Side-chain edits in a minibinder against the repressor FabR

The target is the HTH-type transcriptional repressor FabR: MPTNLPPRTPRRRLPAAERRELIEQAAIALFAERGYHGTAIDEIARQAGITPPVLYDHFTSKAALHARLLERTRDELLAMWRQNLGGGGTLEEQLVRAFTAWAAYVQANPYAPRMFFRESTGVEDIKQAHGAIAADANGALAAIIGGLTGSGASADDGGVPATALAMTTEIIRGGLTELAIWWTDHPEIPAEAIVAIAMNTLWLGFERTIGGERWSPPTP

The starting design is a minibinder of 63 residues: PSFNEFLLETLQEFKANQEKKYREGKASGSLSGKELRRIARAIRNFSSAIRATKRRIARLKAQ

Co-folded model of the target and the binder:
Amino acid sequence: MPTNLPPRTPRRRLPAAERRELIEQAAIALFAERGYHGTAIDEIARQAGITPPVLYDHFTSKAALHARLLERTRDELLAMWRQNLGGGGTLEEQLVRAFTAWAAYVQANPYAPRMFFRESTGVEDIKQAHGAIAADANGALAAIIGGLTGSGASADDGGVPATALAMTTEIIRGGLTELAIWWTDHPEIPAEAIVAIAMNTLWLGFERTIGGERWSPPTP
Amino acid sequence: PSFNEFLLETLQEFKANQEKKYREGKASGSLSGKELRRIARAIRNFSSAIRATKRRIARLKAQ
Repeated sequence: MPTNLPPRTPRRRLPAAERRELIEQAAIALFAERGYHGTAIDEIARQAGITPPVLYDHFTSKAALHARLLERTRDELLAMWRQNLGGGGTLEEQLVRAFTAWAAYVQANPYAPRMFFRESTGVEDIKQAHGAIAADANGALAAIIGGLTGSGASADDGGVPATALAMTTEIIRGGLTELAIWWTDHPEIPAEAIVAIAMNTLWLGFERTIGGERWSPPTP
Repeated sequence: PSFNEFLLETLQEFKANQEKKYREGKASGSLSGKELRRIARAIRNFSSAIRATKRRIARLKAQ
């Protein structure tokens, strides 16, 4: 063995979690390059350095693997919300941090908006998984927003009805999803501009609503 | 931890932060009665979300 070679990685059996991570990373790379339908399980296995039977020990199908990637994305976004909300600073400052982190996530994962934020494969099992995962994300976001603002579906003091909070959360999540997808086609627009638009559109109205203002039709 | 367990931890942390904000603001007099009532609503909303999340975790473990 030449004395100038880097040290070998110690040979040992990889834990199942590390093997799953290699499979997931290979799937992300190939799905991003070739699309869901243009990628075969065998290609993912080869990219991960394993055989197809070993991959099937971890994931029963390509659809199950894609659903796991959706779950992974959901979990990453919740962690991002936890890290950037609920801590120090004003609610406005917290939202600036959260939108900034969200914009950074989109820049680091330019495939994610079309591949994971919106259902795009047409496969029934994936559509169902996406629906369930989106409902989880929407429920978590609604709980966080309702709690942080002191608004929402509290029955005790005549707060905003549960349906209004749910509708508001859908607007926020849907709007950010579509903005992210649009932004992947307009990468020259800096993240700061994306954050500024989110603050202008969402926070300025939100701030006034928290203060008790409600929109009314103009008087004739 | 599972998604629901991580969510539960998140909601508990956020509730504790609001409880601290309420105690300190009331003790110092730095928050108005309106602001204190808003924080009290926040605490109730987090408590409700925590209960719902715990029920979901229990239901999923029973299956």

The site on FabR is built mainly from two helical stretches and the loops that follow them. One runs from Arg74 past Leu78 and Arg82 to Gly86. The other runs from Asp136 past Ala140 and Ile144 into a glycine-rich segment that includes Gly146, Gly147 and Gly150.

In the starting design, the binder's first helix lays Phe3, Phe6, Leu7, Thr10 and Phe14 against this surface, while its Glu9 and Glu13 form salt bridges with target Arg82. The second helix meets the glycine-rich segment through Arg41, Asn45 and Phe46. All structures and outcomes described here are computed rather than measured: each complex is predicted, then judged at its interface.

Mutant 1. F6E, in the first helix, is strongly favored by the calculation over the starting design. Binder Phe6 rests against target Leu78, Ala79 and Arg82; the glutamate gives up that packing for a salt bridge with Arg82. A negative charge seems to suit this spot beside the arginine better than an aromatic ring does. The edit is carried forward, and this mutant becomes the best design so far.

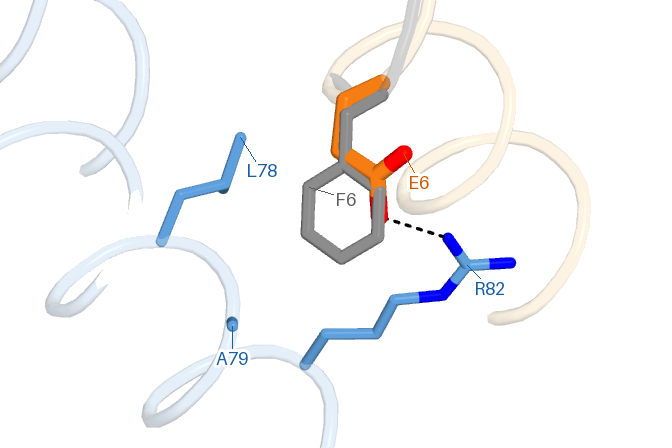
F6E beside target Leu78, Ala79 and Arg82, with the old side chain in gray, the new one in orange and target residues in blue. These views use one predicted model apiece and draw its polar contacts as dashes; only those that persist from model to model count as bonds in the text.

Mutant 2. With F3R, predicted affinity falls sharply. Phe3, near the start of the binder's first helix, lies against target Arg74, Leu78, Asp136 and Ala140, whereas the arginine mutant yields no reliable bound arrangement. A flexible, charged side chain probably cannot replace the ring's packing, even with an aspartate nearby. Phe3 stays.

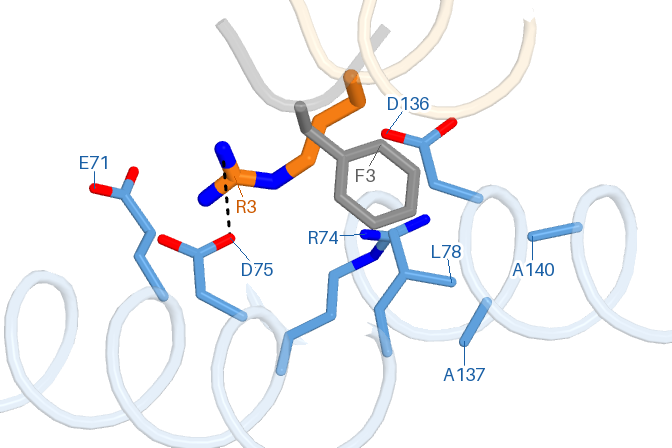
F3R among target residues including Arg74, Leu78, Asp136 and Ala140.

Mutant 3. R41L, in the second helix, ranks about level with the best design so far. Binder Arg41 touches target Gly150 and donates a hydrogen bond to its backbone. Leucine cannot make that bond and leans on target Ala153 instead. Either the exchange is even or neither contact matters much, and the edit is not kept.

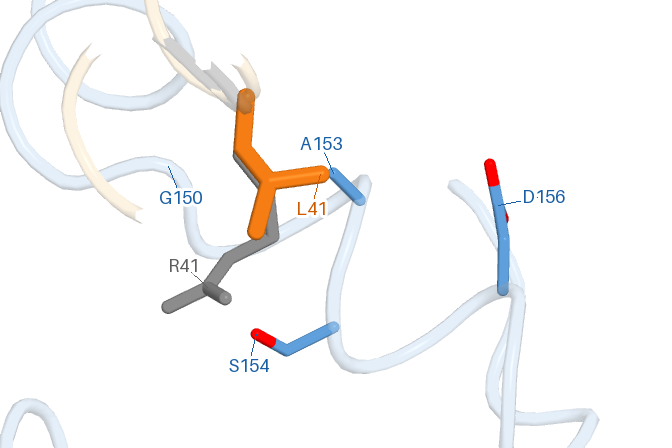
R41L with target Gly150, Ala153, Ser154 and Asp156.

Mutant 4. F3I ranks far worse and is dropped. The binder loses the ring that spans target Arg74, Leu78, Asp136 and Ala140, and the prediction offers no trustworthy placement for its replacement. Since isoleucine is also nonpolar, hydrophobicity alone appears insufficient here.

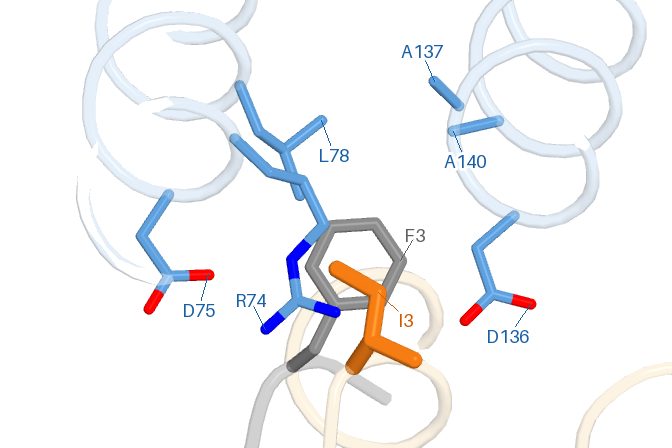
F3I near target Arg74, Leu78, Asp136 and Ala140.

Mutant 5. F46I is disfavored by the calculation. On the binder's second helix, Phe46 covers target Gly147 and Leu148, while isoleucine reaches only Gly147. Elsewhere, binder Phe14 picks up target Leu148, binder Gln18 bonds to the Gly147 backbone, and binder Arg38 meets target Thr149. These gains apparently do not make up for the broad ring, so Phe46 remains.

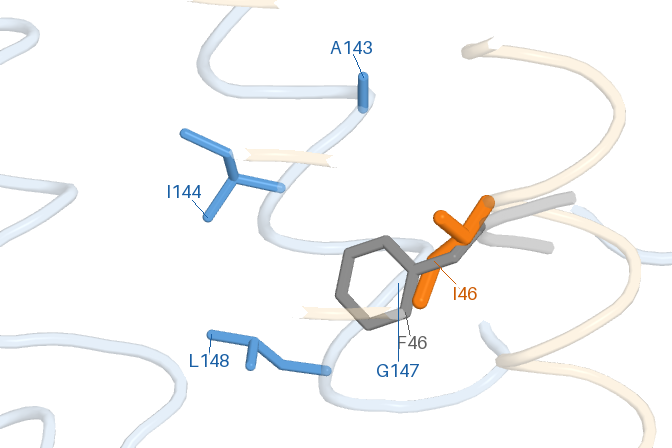
F46I alongside target Ala143, Ile144, Gly147 and Leu148.

Mutant 6. F46Y brings a large fall in predicted affinity. Tyrosine keeps the contact with target Gly147 and forms hydrogen bonds to the backbone of Ile144 and Leu148, but no longer packs against Leu148. Binder Ala42 also settles onto Gly147. Accommodating the hydroxyl may shift the ring, or cost more in lost hydration than the new bonds repay. The edit is set aside.

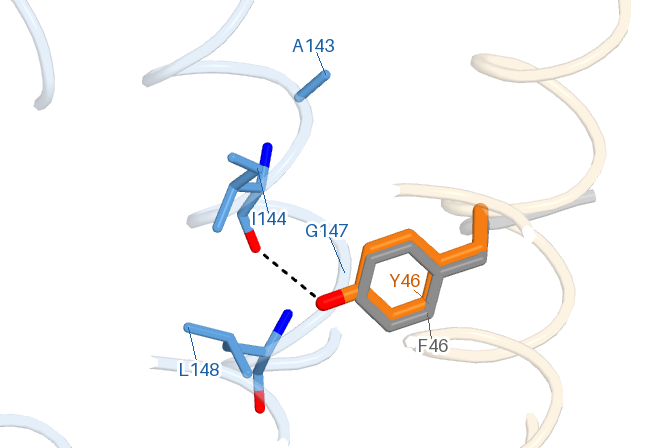
F46Y with target Ala143, Ile144, Gly147 and Leu148.

Mutant 7. A42M leaves the ranking essentially unchanged and is not adopted. Ala42, on the binder's second helix, only grazes target Gly147 and Gly150. Methionine extends to target Leu148, but packing is lost between binder Arg41 and target Gly150, and between binder Asn45 and target Gly146. The gain and the losses may cancel.

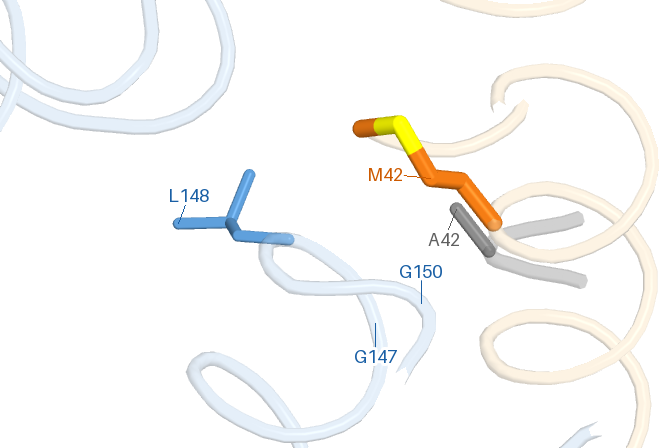
A42M next to target Gly147, Leu148 and Gly150.

Mutant 8. F3H is heavily disfavored by the calculation. In place of the phenylalanine's contacts with target Arg74, Leu78, Asp136 and Ala140, no dependable binding geometry emerges. Histidine is flat and aromatic but smaller and more polar, which suggests that the ring's size and nonpolar character also matter. The binder keeps Phe3.

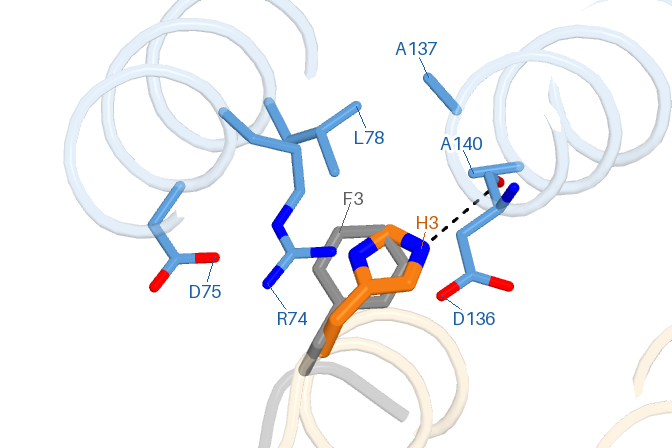
F3H shown with target Arg74, Leu78, Asp136 and Ala140.

Mutant 9. With A42G, predicted affinity rises. Like alanine, glycine makes only glancing contact with target Gly147 and Gly150, and it also brushes Gly146. Binder Arg38 gains packing against target Thr149, while binder Arg41 loses its packing against Gly150. Glycine usually costs helix stability, but removing the methyl group may let this helix sit more comfortably on the target backbone. F6E/A42G is now the best design so far.

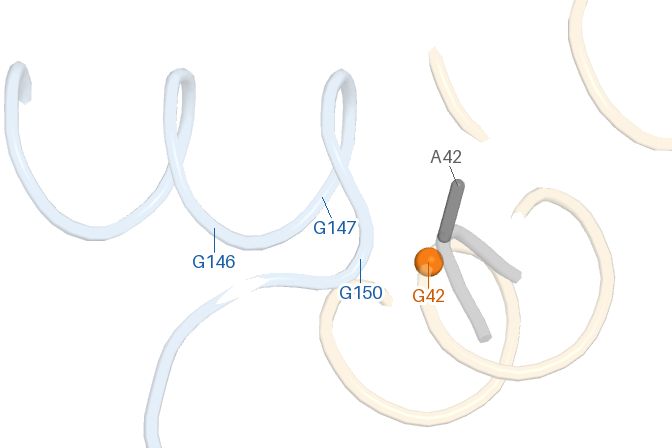
A42G opposite target Gly146, Gly147 and Gly150.

Mutant 10. R38I ranks about the same as F6E/A42G. Arg38, on the binder's second helix, rests on target Thr149, whereas isoleucine contacts target Ile210. One peripheral contact seems to be worth about as much as the other, and the arginine is retained.

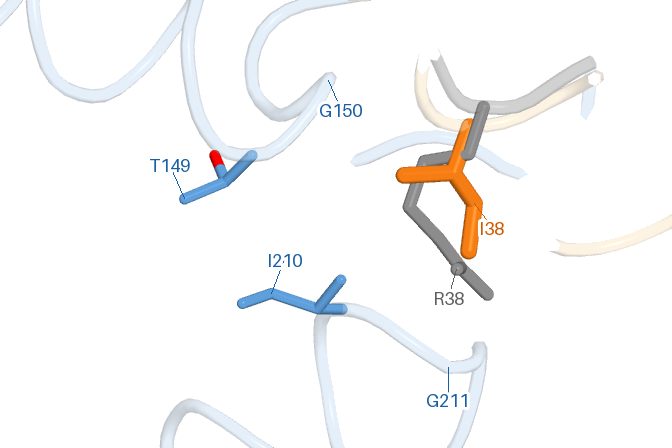
R38I with target Thr149, Gly150, Ile210 and Gly211.

Mutant 11. F14M is neither favored nor disfavored by the calculation. Binder Phe14 sits among target Arg82, Leu85, Gly86 and Ile144, and methionine preserves all of these contacts except the one with Arg82. A long, pliable nonpolar chain appears able to fill this space about as well as a ring. The edit is not carried forward.

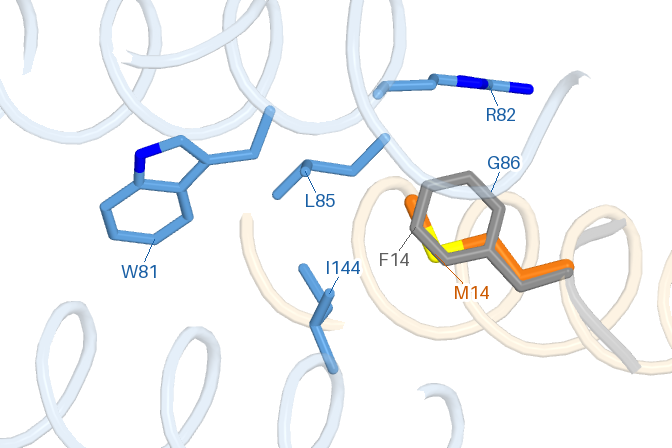
F14M amid target Trp81, Arg82, Leu85, Gly86 and Ile144.

Mutant 12. F3I, now made on F6E/A42G, again ranks far worse and is discarded. This time the isoleucine has a defined position: it touches target Arg74 and Leu78 but misses Asp136 and Ala140, which phenylalanine also reaches. Binder Arg41 regains its packing against target Gly150 without rescuing the mutant. The likely lesson is that binder position 3 must bridge both target helices.

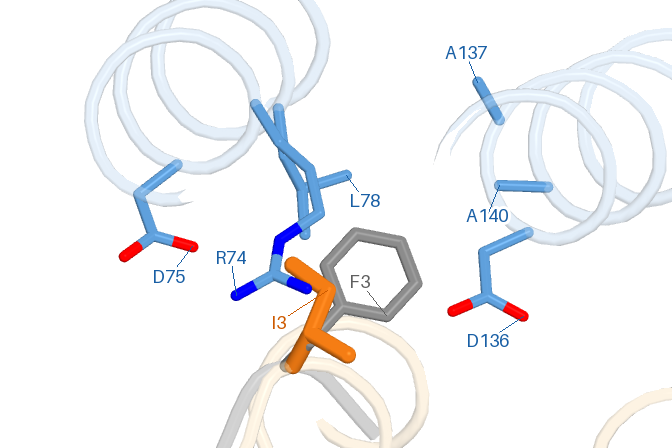
F3I in the F6E/A42G design, with target Arg74, Leu78, Asp136 and Ala140.

Mutant 13. With K21Y, predicted affinity holds steady. Lys21, late in the binder's first helix, only skims target Gly89, and tyrosine finds no lasting partner. There seems to be little at this edge for a large ring to pack against, and the lysine stays.

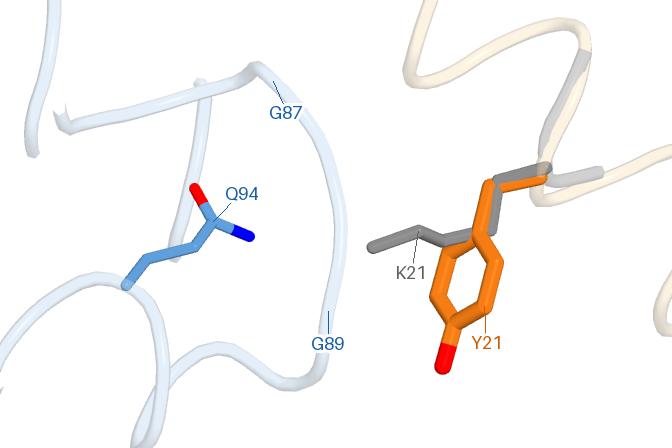
K21Y near target Gly87, Gly89 and Gln94.

Mutant 14. L31V makes no appreciable difference to the ranking and is not kept. The position lies in the loop between the binder's helices, where neither leucine nor valine has a persistent contact with the target. A neutral result is unsurprising for a conservative edit away from the interface.

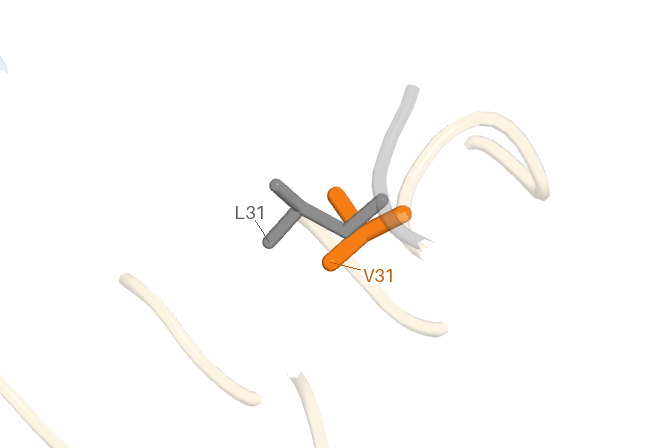
L31V, with no target residue close enough to be drawn.

Mutant 15. R44E ranks on a par with the best design so far. In the starting design, Arg44 on the binder's second helix forms salt bridges with target Asp156 and Asp157, but in F6E/A42G it has no stable target contact, and neither does glutamate. Tolerance of a charge reversal suggests that this pairing is dispensable. Arg44 is left in place.

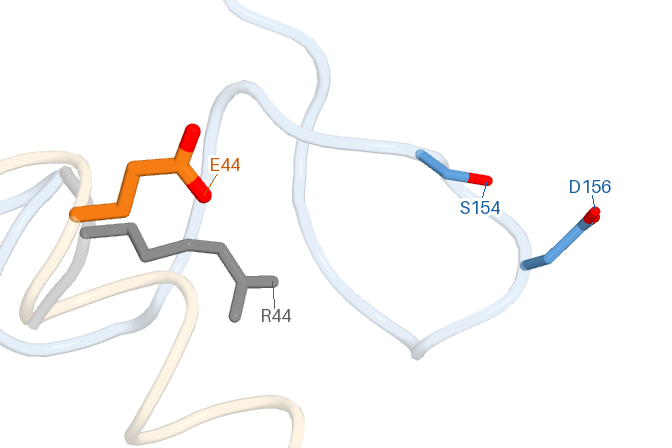
R44E with target Ser154 and Asp156.

Mutant 16. K21Q leaves predicted affinity about where it was. Glutamine, like lysine, makes only light contact with target Gly89. Binder Gln18 gains a hydrogen bond to the backbone of target Gly147, with no evident benefit. As with tyrosine, the position appears permissive, and the edit is not adopted.

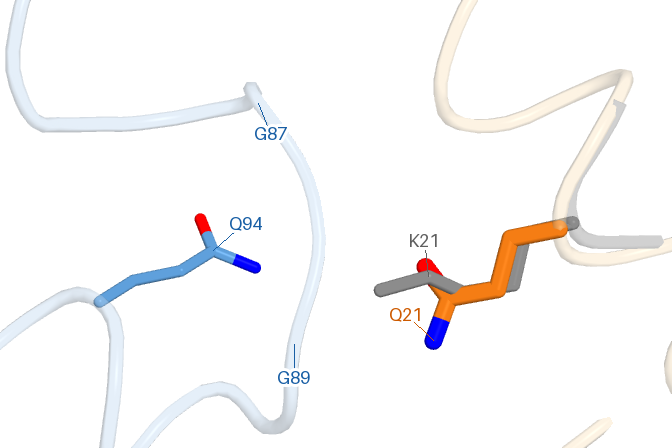
K21Q beside target Gly87, Gly89 and Gln94.

Mutant 17. R56Q is neutral in the calculation. Arg56, toward the end of the binder's second helix, forms a salt bridge with target Asp136, whereas glutamine does not engage the target. Meanwhile, binder Arg41 recovers its packing against target Gly150. The bridge may contribute little, or its loss may be offset. The best design so far is unchanged.

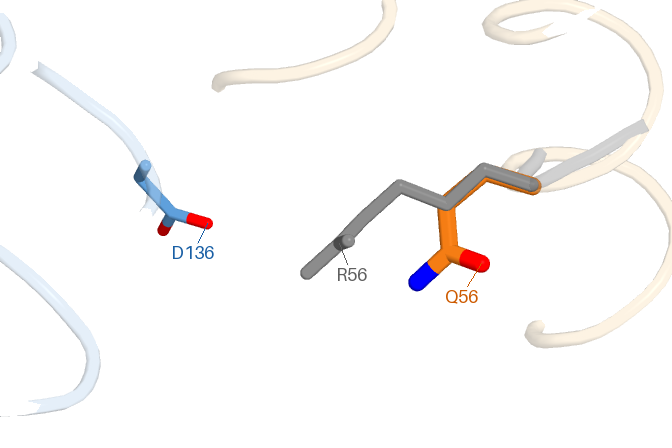
R56Q and target Asp136.

Mutant 18. With G42I, predicted affinity falls steeply, so the glycine is kept. Isoleucine replaces light contact with target Gly146, Gly147 and Gly150 by packing against Leu148, and binder Thr10 gains target Leu78. However, binder Arg38 and Asn45 lose their packing against target Thr149 and Gly146, respectively. Bulk alone is an incomplete explanation, because methionine ranks level with alanine here. Isoleucine branches next to the backbone and may wedge the surfaces apart where methionine can bend away.

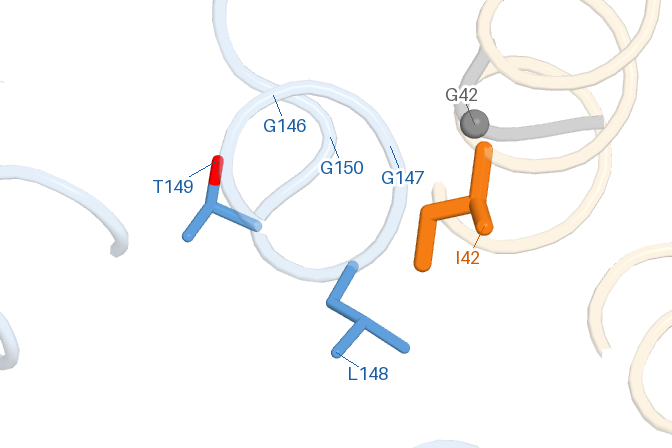
G42I facing the target segment from Gly146 to Gly150.

The best design overall is F6E/A42G, which ranks far better than the start and has a confidently predicted interface. Its sequence is: PSFNEELLETLQEFKANQEKKYREGKASGSLSGKELRRIARGIRNFSSAIRATKRRIARLKAQ

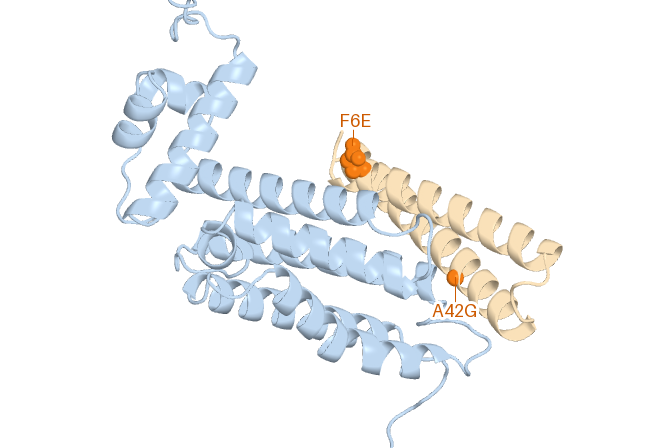
The whole final complex, with the target in pale blue, the binder in pale orange and the changes from the start, F6E/A42G, as orange spheres.

On the binder's first helix, the predictions favor nonpolar packing combined with an acidic patch. Position 3 calls for phenylalanine, which spans both target helices; arginine, histidine and isoleucine all rank far worse. Glutamate is preferred to phenylalanine at position 6, where it joins binder Glu9 and Glu13 around target Arg82. Position 14 accepts either phenylalanine or methionine against target Leu85 and Ile144. Binder Leu7, Thr10 and Leu11 add packing, and binder Asn17 bonds to the backbone of target Gly86, although no mutant tests these residues.

On the second helix, the predictions favor a close fit to the target's glycine-rich segment. That means glycine at binder position 42, avoiding the branched isoleucine, and phenylalanine at position 46, avoiding both isoleucine and tyrosine's hydroxyl. Binder Asn45, also untested, supplies hydrogen bonds to the backbone of target Gly146 and Ser151. The edits tried at binder positions 21, 31, 38, 41, 44 and 56 scarcely move predicted affinity. The priorities for a binder are therefore the phenyl rings at 3 and 46, a negative charge at 6 and minimal bulk at 42.